The starting design is a 92-residue helical minibinder, modelled against a CVNH domain protein from Roseobacteraceae.

Target sequence: MSLVSRTVSTGFDIAKSIALLAFLSIPTESRADDMSLCISLDRVWGDKCNRNDSLHIIVTNNCPSATFIKMCIEEKDGGWSCGTDNNLRRGDTNRGFWACSATGDYTYAACTGGYGECGFKR

Starting design: NPREKTPAELLYDFAKEIINQLSTEEAIKLAEMAAYPESSVGKALLKAQYTAQALREDIEGLSSKEARKIINEYRGQLEYELEEIKKAIAAL

Co-folded model of the target and the binder:
């Protein structure tokens, strides 16, 4: 019982430790392609938060494949309203990116990879 | 302050928090499938690895207070990617 119990606990600790190391491993060089040239953006002022200075950015994927999107919209208070779409399908539109009080500035990334592969900085 | 964690320590604690959301069996399967990067589990893990790397880069040079804020911003994304890993494991 005692040996089996310690073995099970050690296996649990070891398995989670190995999973953690795998999770934190530096991946090989990114192979994500920049997809921003086939992404369409529509900017709509005033349709969110019952505020004239809300900015709603509507993103359409005109690319031949699904695309990761990250969008950050600068707020007047100095913060950023950020969101992602992890898998915006070919031909689909994401209407979920807005800021209630916006400066008008925004930044986005679009690529074939995931969040970390698109090289986004705010 | 010897009690204040560094940004690197905060990241490590956060990564442990994320991995602890896996069951023991899921962690075993993830550890095994990490050797197979072309598998569904391996591909899902790779996306999470890139996100963790981006987080590490984003907190580089920040104070611990700033790092905590950035880690909080990444939490939703990494929990999403963890759920995708869990789905891939369940489909084995």
């Amino acid at each position: 019982m005692s040996l089996v119990s310690r073995t099970v606990s050690t296996g649990f600790d070891i398995a989670k430790s190995i999973a953690l190391l795998a999770f934190l491993s530096i991946p090989t060089e990114s192979r994500a392609d920049d997809m921003s040239l086939c992404i369409s953006l529509d900017r709509v002022w005033g349709d969110k938060c019952n505020r004239n200075d809300s900015l709603h950015i509507i993103v359409t994927n005109n690319c031949p494949s699904a695309t990761f999107i990250k969008m950050c919209i600068e707020e007047k208070d100095g913060g950023w309203s950020c969101g992602t779409d992890n898998n915006l399908r070919r031909g689909d539109t994401n209407r979920g990116f807005w800021a209630c009080s916006a400066t008008g500035d925004y930044t986005y990334a679009a690529c074939t990879g995931g969040y970390g592969e698109c090289g986004f900085k705010r | 302050n010897p009690r204040e964690k560094t940004p690197a320590e905060l990241l490590y604690d956060f990564a442990k928090e994320i991995i602890n959301q896996l069951s023991t069996e899921e962690a075993i399967k993830l550890a095994e499938m990490a050797a197979y990067p072309e598998s569904s589990v391996g591909k899902a893990l790779l996306k999470a690895q890139y996100t963790a790397q981006a987080l590490r880069e984003d907190i580089e040079g920040l104070s611990s207070k700033e790092a905590r804020k950035i880690i909080n911003e990444y939490r939703g994304q990494l929990e999403y990617e963890l759920e995708e890993i869990k789905k891939a494991i369940a489909a084995l």

All structures and binding effects here are computed rather than measured. Residues belong to the binder unless marked as the target's.

The binder's four helices gather around a largely hydrophobic target helix, with Ala15, Ile18, Ile19, Ala48, Gln49, Ala52 and Leu78 surrounding target Phe23. Helices 3 and 4 also reach the target's C-terminal loop, where Asp58 pairs with target Lys121 and Glu73 with target Arg122.

## Round 1: A27L

Does A27L make this design a weaker binder?

Prediction: Yes, weaker. Ala27, in helix 2, rests against target Ala15 and Lys16. With leucine the binder cannot be placed reliably, suggesting there is little room here. The starting design remains the current lead.

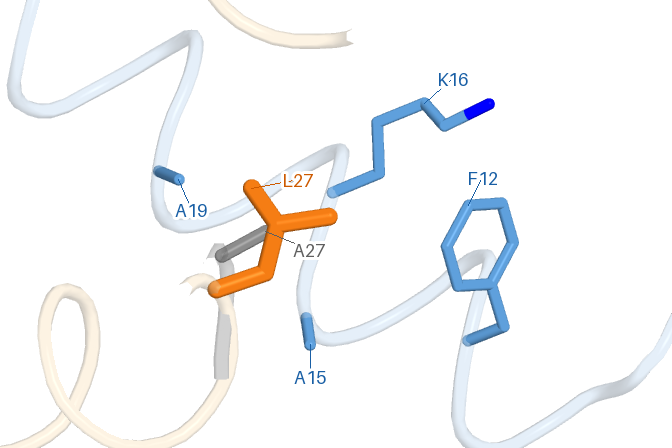
A27L beside target Phe12, Ala15, Lys16 and Ala19, with the old side chain gray, the new one orange and target residues blue. Here and below, any dashes link polar atoms that lie close in one sampled model; some don't hold up in repeat predictions, and the text doesn't count them.

## Round 2: E73G

How does E73G stack up against the current lead on binding?

Prediction: Behind it. Glycine removes the carboxylate that pairs with target Arg122, and no dependable binding arrangement emerges. Its flexibility may also loosen helix 4. Glu73 stays.

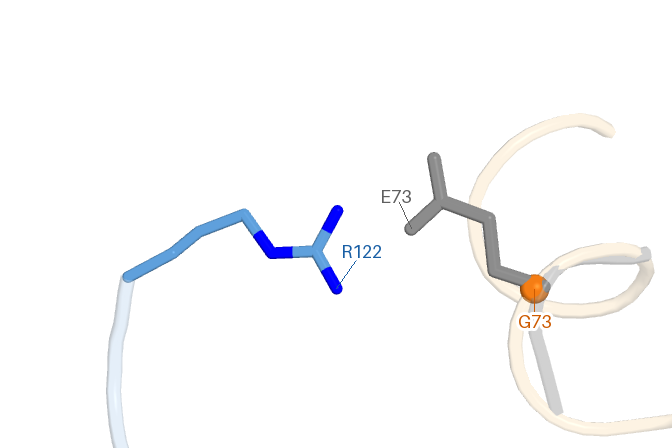
E73G, overlaid on the earlier design's pose, near target Arg122.

## Round 3: A48K and Y80N

Do A48K and Y80N weaken the interaction with the target?

Prediction: Yes, they weaken it. Ala48 in helix 3 touches target Phe23, and Tyr80 in helix 4 meets target Asn86. The variant's placement is uncertain. Burying a lysine could be costly, but either replacement may be responsible, and both are dropped.

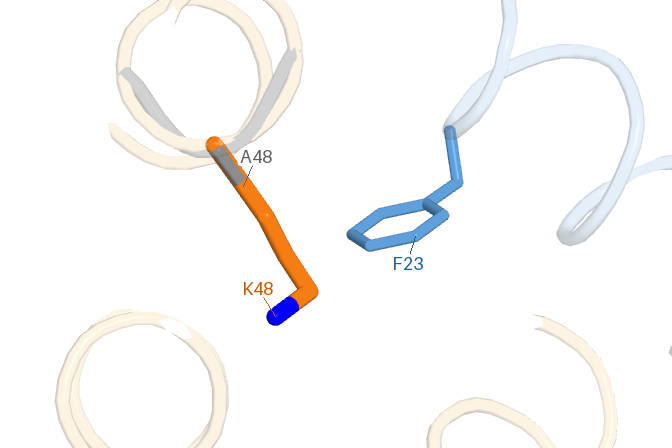
A48K, overlaid on the earlier design's pose, near target Phe23.

## Round 4: A52L

Is A52L expected to enhance or reduce affinity?

Prediction: It is expected to enhance it. Both side chains contact target Phe23 from helix 3, but leucine probably fills the space beside the ring more fully. Leu45 also gains contact with that ring as Gln49 loses it. This variant becomes the current lead.

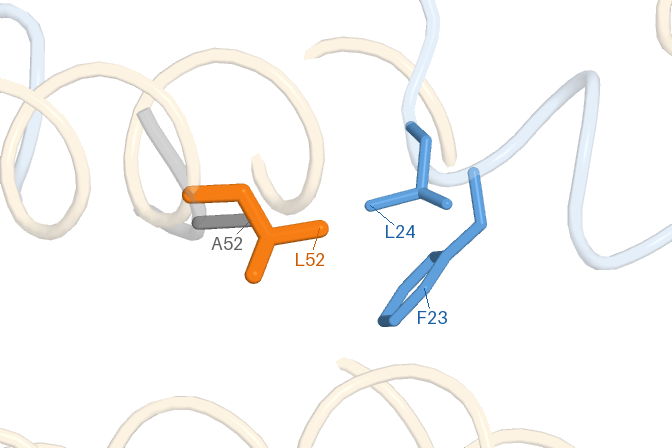
A52L beside target Phe23 and Leu24.

## Round 5: D58E and K69R

Would D58E with K69R make a stronger or weaker binding candidate?

Prediction: Much stronger, it seems. In the current lead, Asp58 in helix 3 simply rests against target Lys121. Glu58 forms salt bridges with target Lys70 and Arg122, hydrogen-bonds to the latter's backbone and touches target Phe120. In helix 4, Lys69 has no steady contact, and Arg69 only grazes target Gly78, Gly79 and Trp80. Glutamate's longer reach is a plausible explanation, though the two effects are not separated. Both carry forward.

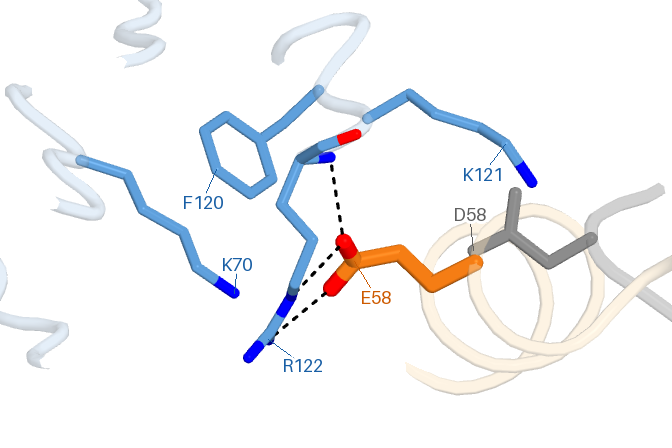
D58E among target Lys70, Phe120, Lys121 and Arg122.

## Round 6: E58Q

Is the E58Q variant a stronger binder than the current lead?

Prediction: No, far weaker. Glutamine loses both salt bridges and merely leans on target Lys121. Since it matches glutamate's length, the negative charge appears to matter. Glu58 stays.

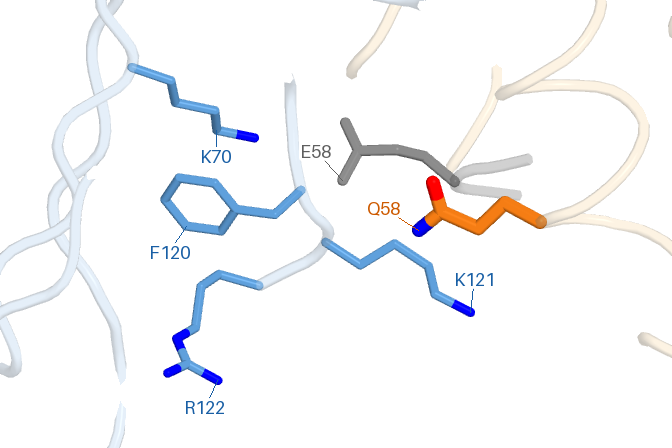
E58Q with target Lys70, Phe120, Lys121 and Arg122.

## Round 7: E57F and L78F

Do E57F and L78F make the design a weaker binder?

Prediction: Yes, weaker. In helix 3, Phe57 loses Glu57's backbone hydrogen bond to target Lys121. In helix 4, Phe78 still meets target Phe23, but Leu45 loses touch with target Ala22 and Phe23. The missing bond or aromatic crowding could be responsible. Neither replacement is kept.

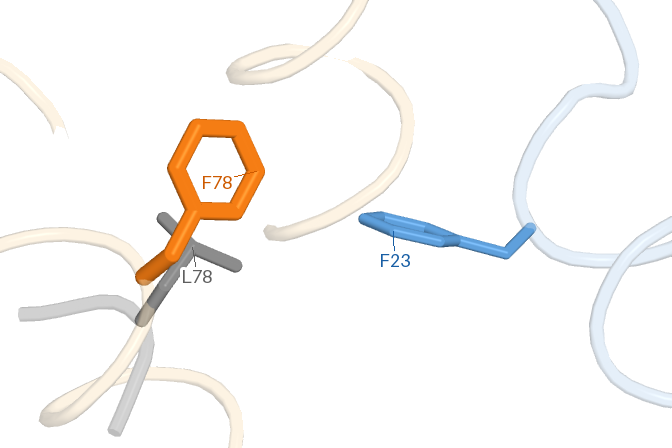
L78F beside target Phe23.

## Round 8: A31M and E73D

How does A31M with E73D compare with the current lead on binding?

Prediction: Far behind it. Met31 in helix 2 retains alanine's contact with target Ile18, and Asp73 still pairs with target Arg122, so these contacts do not explain the drop. Elsewhere, Lys47 loses its salt bridge to target Glu117, perhaps reflecting a shifted fit. Both replacements are discarded.

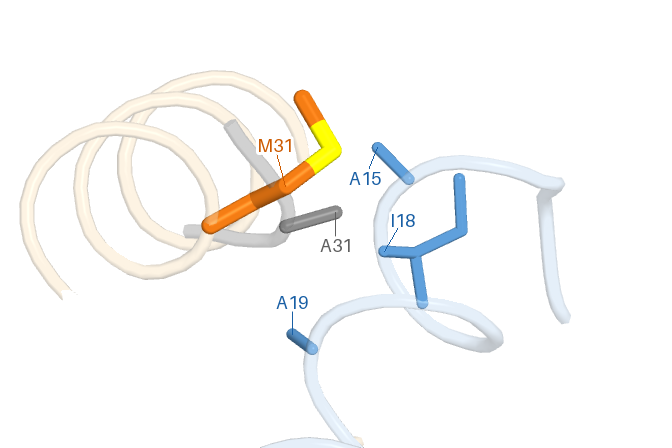
A31M near target Ala15, Ile18 and Ala19.

## Round 9: L62K

Does L62K weaken the interaction with the target?

Prediction: Yes, greatly. Leu62 sits in a loop with no lasting target contact. Lysine puts a positive charge near target Lys121, where repulsion probably unsettles the interface. Leu62 stays.

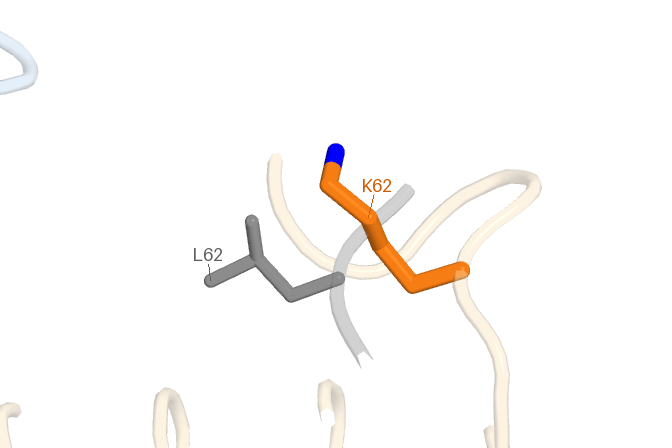
L62K, with no target residue close enough to be drawn.

## Round 10: A15Q and A31M

Are A15Q and A31M together expected to enhance or reduce affinity?

Prediction: They are expected to reduce it sharply. Ala15 in helix 1 nestles against target Phe23 and Leu24, which the larger, polar glutamine only brushes. Met31 touches target Ala19 as well as Ile18, while Leu78 loses target Phe23. Glutamine may suit this hydrophobic patch poorly, but neither replacement is tested alone. Neither is kept.

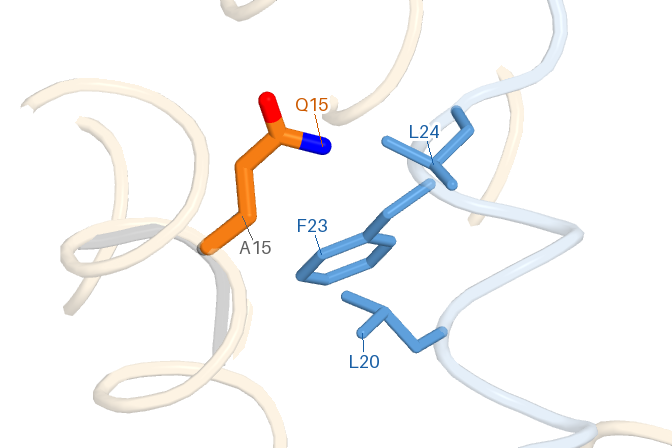
A15Q beside target Leu20, Phe23 and Leu24.

## Round 11: A54E

Would A54E give a stronger or weaker binding candidate?

Prediction: Much stronger, it seems. Ala54 in helix 3 scarcely reaches target Gly116. Glutamate lies against target Gly116 and Phe120 and takes over the salt bridge to target Lys70 from Glu58, which keeps target Arg122. Giving each of these positive charges its own partner probably helps. This variant becomes the current lead.

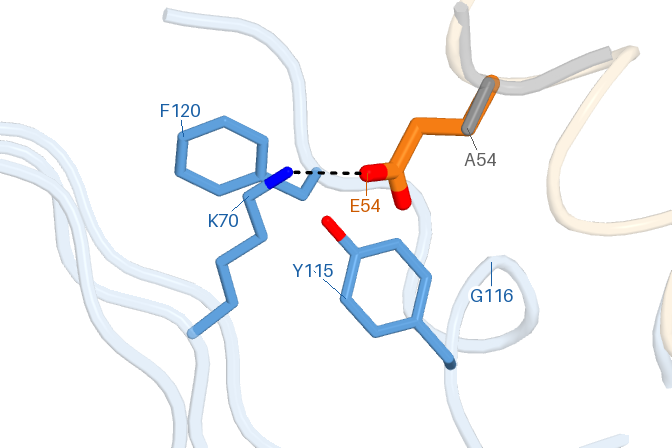
A54E among target Lys70, Tyr115, Gly116 and Phe120.

## Round 12: K16N and E58Y

Is the variant with K16N and E58Y a stronger binder than the current lead?

Prediction: No, far weaker. Asn16 in helix 1 preserves lysine's contact with target Leu20. Tyr58 only skims target Arg122, giving up the salt bridge and hydrogen bond. Lost charge is a likely cause, as in round 6, although K16N may contribute. Both are dropped.

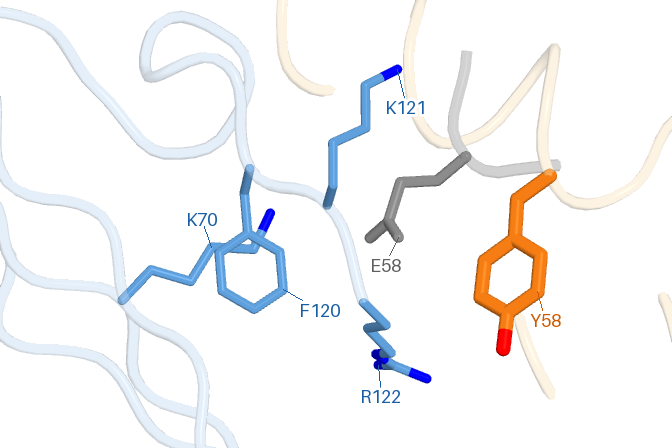
E58Y with target Lys70, Phe120, Lys121 and Arg122.

## Round 13: I18V and A27L

Do I18V and A27L make the design a weaker binder?

Prediction: Yes, weaker. Val18 in helix 1 still reaches target Phe23, but position 27 trades target Lys16 for target Phe12, and Ile19 loses target Lys16, Ala19 and Leu20. Leucine may wedge the helices apart, consistent with round 1, though valine's share is unknown. The current lead stands.

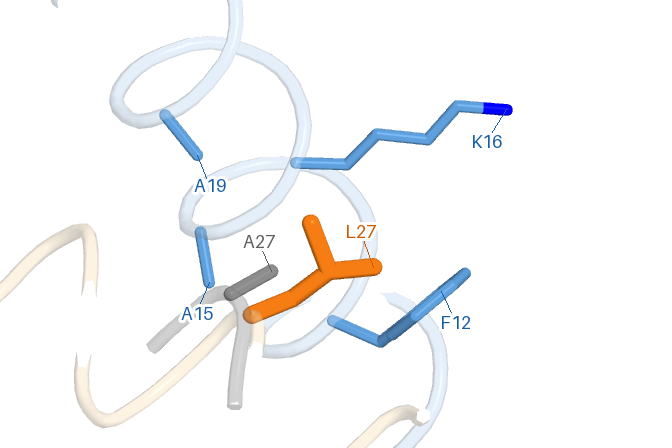
A27L near target Phe12, Ala15, Lys16 and Ala19.

## Round 14: L22K

How does L22K stack up against the current lead on binding?

Prediction: Far behind it. Leu22, in the loop after helix 1, makes a backbone hydrogen bond to target Lys16. The variant has no trustworthy placement. Lysine offers the same backbone, so charge repulsion or a disturbed loop may be responsible. Leu22 stays.

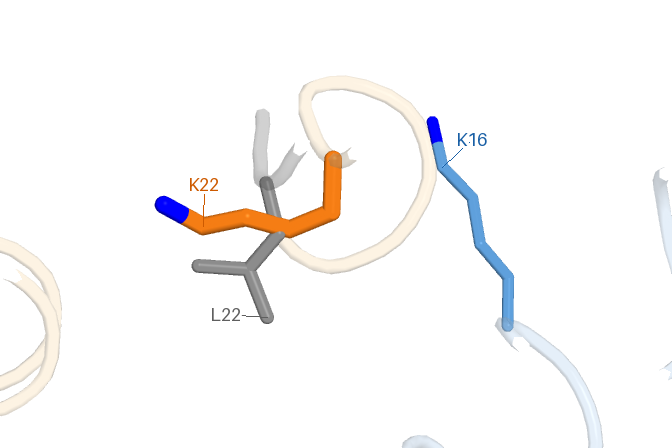
L22K, overlaid on the earlier design's pose, near target Lys16.

## Round 15: T24V and E81W

Do T24V and E81W weaken the interaction with the target?

Prediction: Yes, they weaken it. In helix 2, Thr24 grazes target Phe12, Ala15 and Lys16, and valine grazes target Asp13, Ala15 and Lys16. Position 81 in helix 4 hardly reaches target Tyr115 with either side chain. These faint contacts leave the result unexplained, and neither replacement is kept.

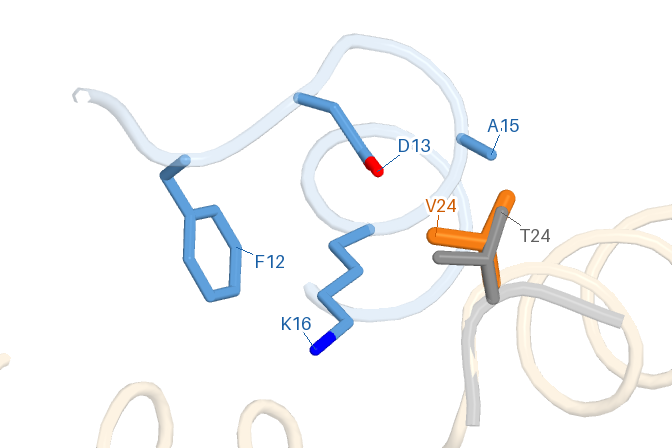
T24V near target Phe12, Asp13, Ala15 and Lys16.

## Round 16: I70Y and Q77L

Are I70Y and Q77L together expected to enhance or reduce affinity?

Prediction: They are expected to reduce it greatly. In helix 4, Ile70 lies against target Arg122 and Gln77 against target Tyr115. The variant cannot be positioned with confidence. Tyrosine's bulk or the loss of glutamine's polar tip could be at fault. Both are dropped.

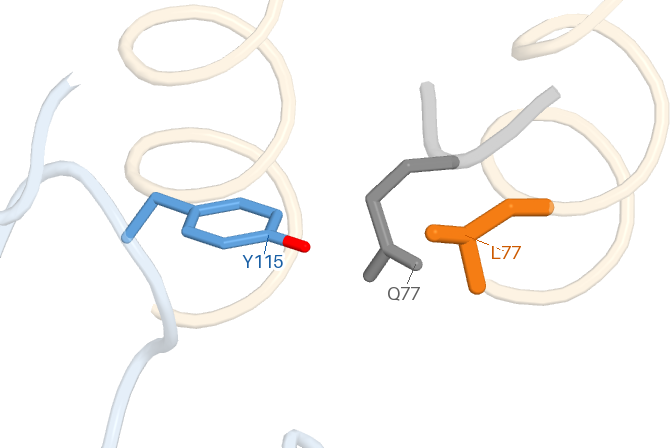
Q77L beside target Tyr115.

## Round 17: T51F

Would T51F give a stronger or weaker binding candidate?

Prediction: Much weaker, it seems. Thr51 in helix 3 sits against target Tyr115. Phenylalanine leaves the binding arrangement uncertain, perhaps because its ring cannot fit the space threonine occupies. Thr51 stays.

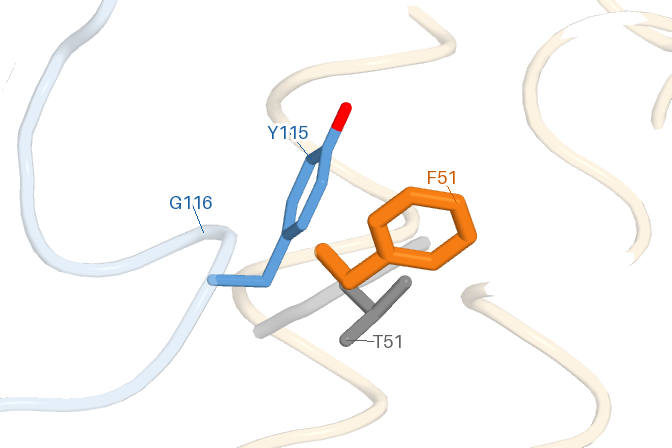
T51F beside target Tyr115 and Gly116.

## What the target wants

The best design overall is the round 11 variant, carrying A52L, A54E, D58E and K69R. Its interface is confidently modelled, and it is predicted to bind far better than the start.

Final design: NPREKTPAELLYDFAKEIINQLSTEEAIKLAEMAAYPESSVGKALLKAQYTLQELREEIEGLSSKEARRIINEYRGQLEYELEEIKKAIAAL

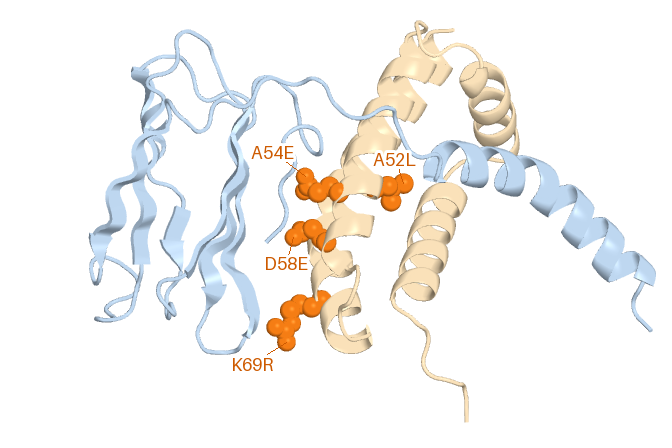
The final complex, with the target pale blue, the binder pale orange and side chains that differ from the start as orange spheres.

The predictions favor a close hydrophobic fit around target Phe23, built from binder Ala15, Ile18, Ile19, Leu45, Ala48, Leu52 and Leu78. Leucine is preferred to alanine at 52, but further along the target helix, binder position 27 does better with alanine. Larger residues at 15, 31, 48 and 78 also fare poorly, though only in paired replacements.

Around target Lys70, Lys121 and Arg122, the predictions favor long acidic side chains, with glutamates at binder positions 54, 58 and 73. They also favor keeping the compact Thr51 against target Tyr115. They argue against removing the charge at 58 or 73, placing a bulky ring at 51, or putting lysine in loop positions 22 and 62, close to the target's own lysines.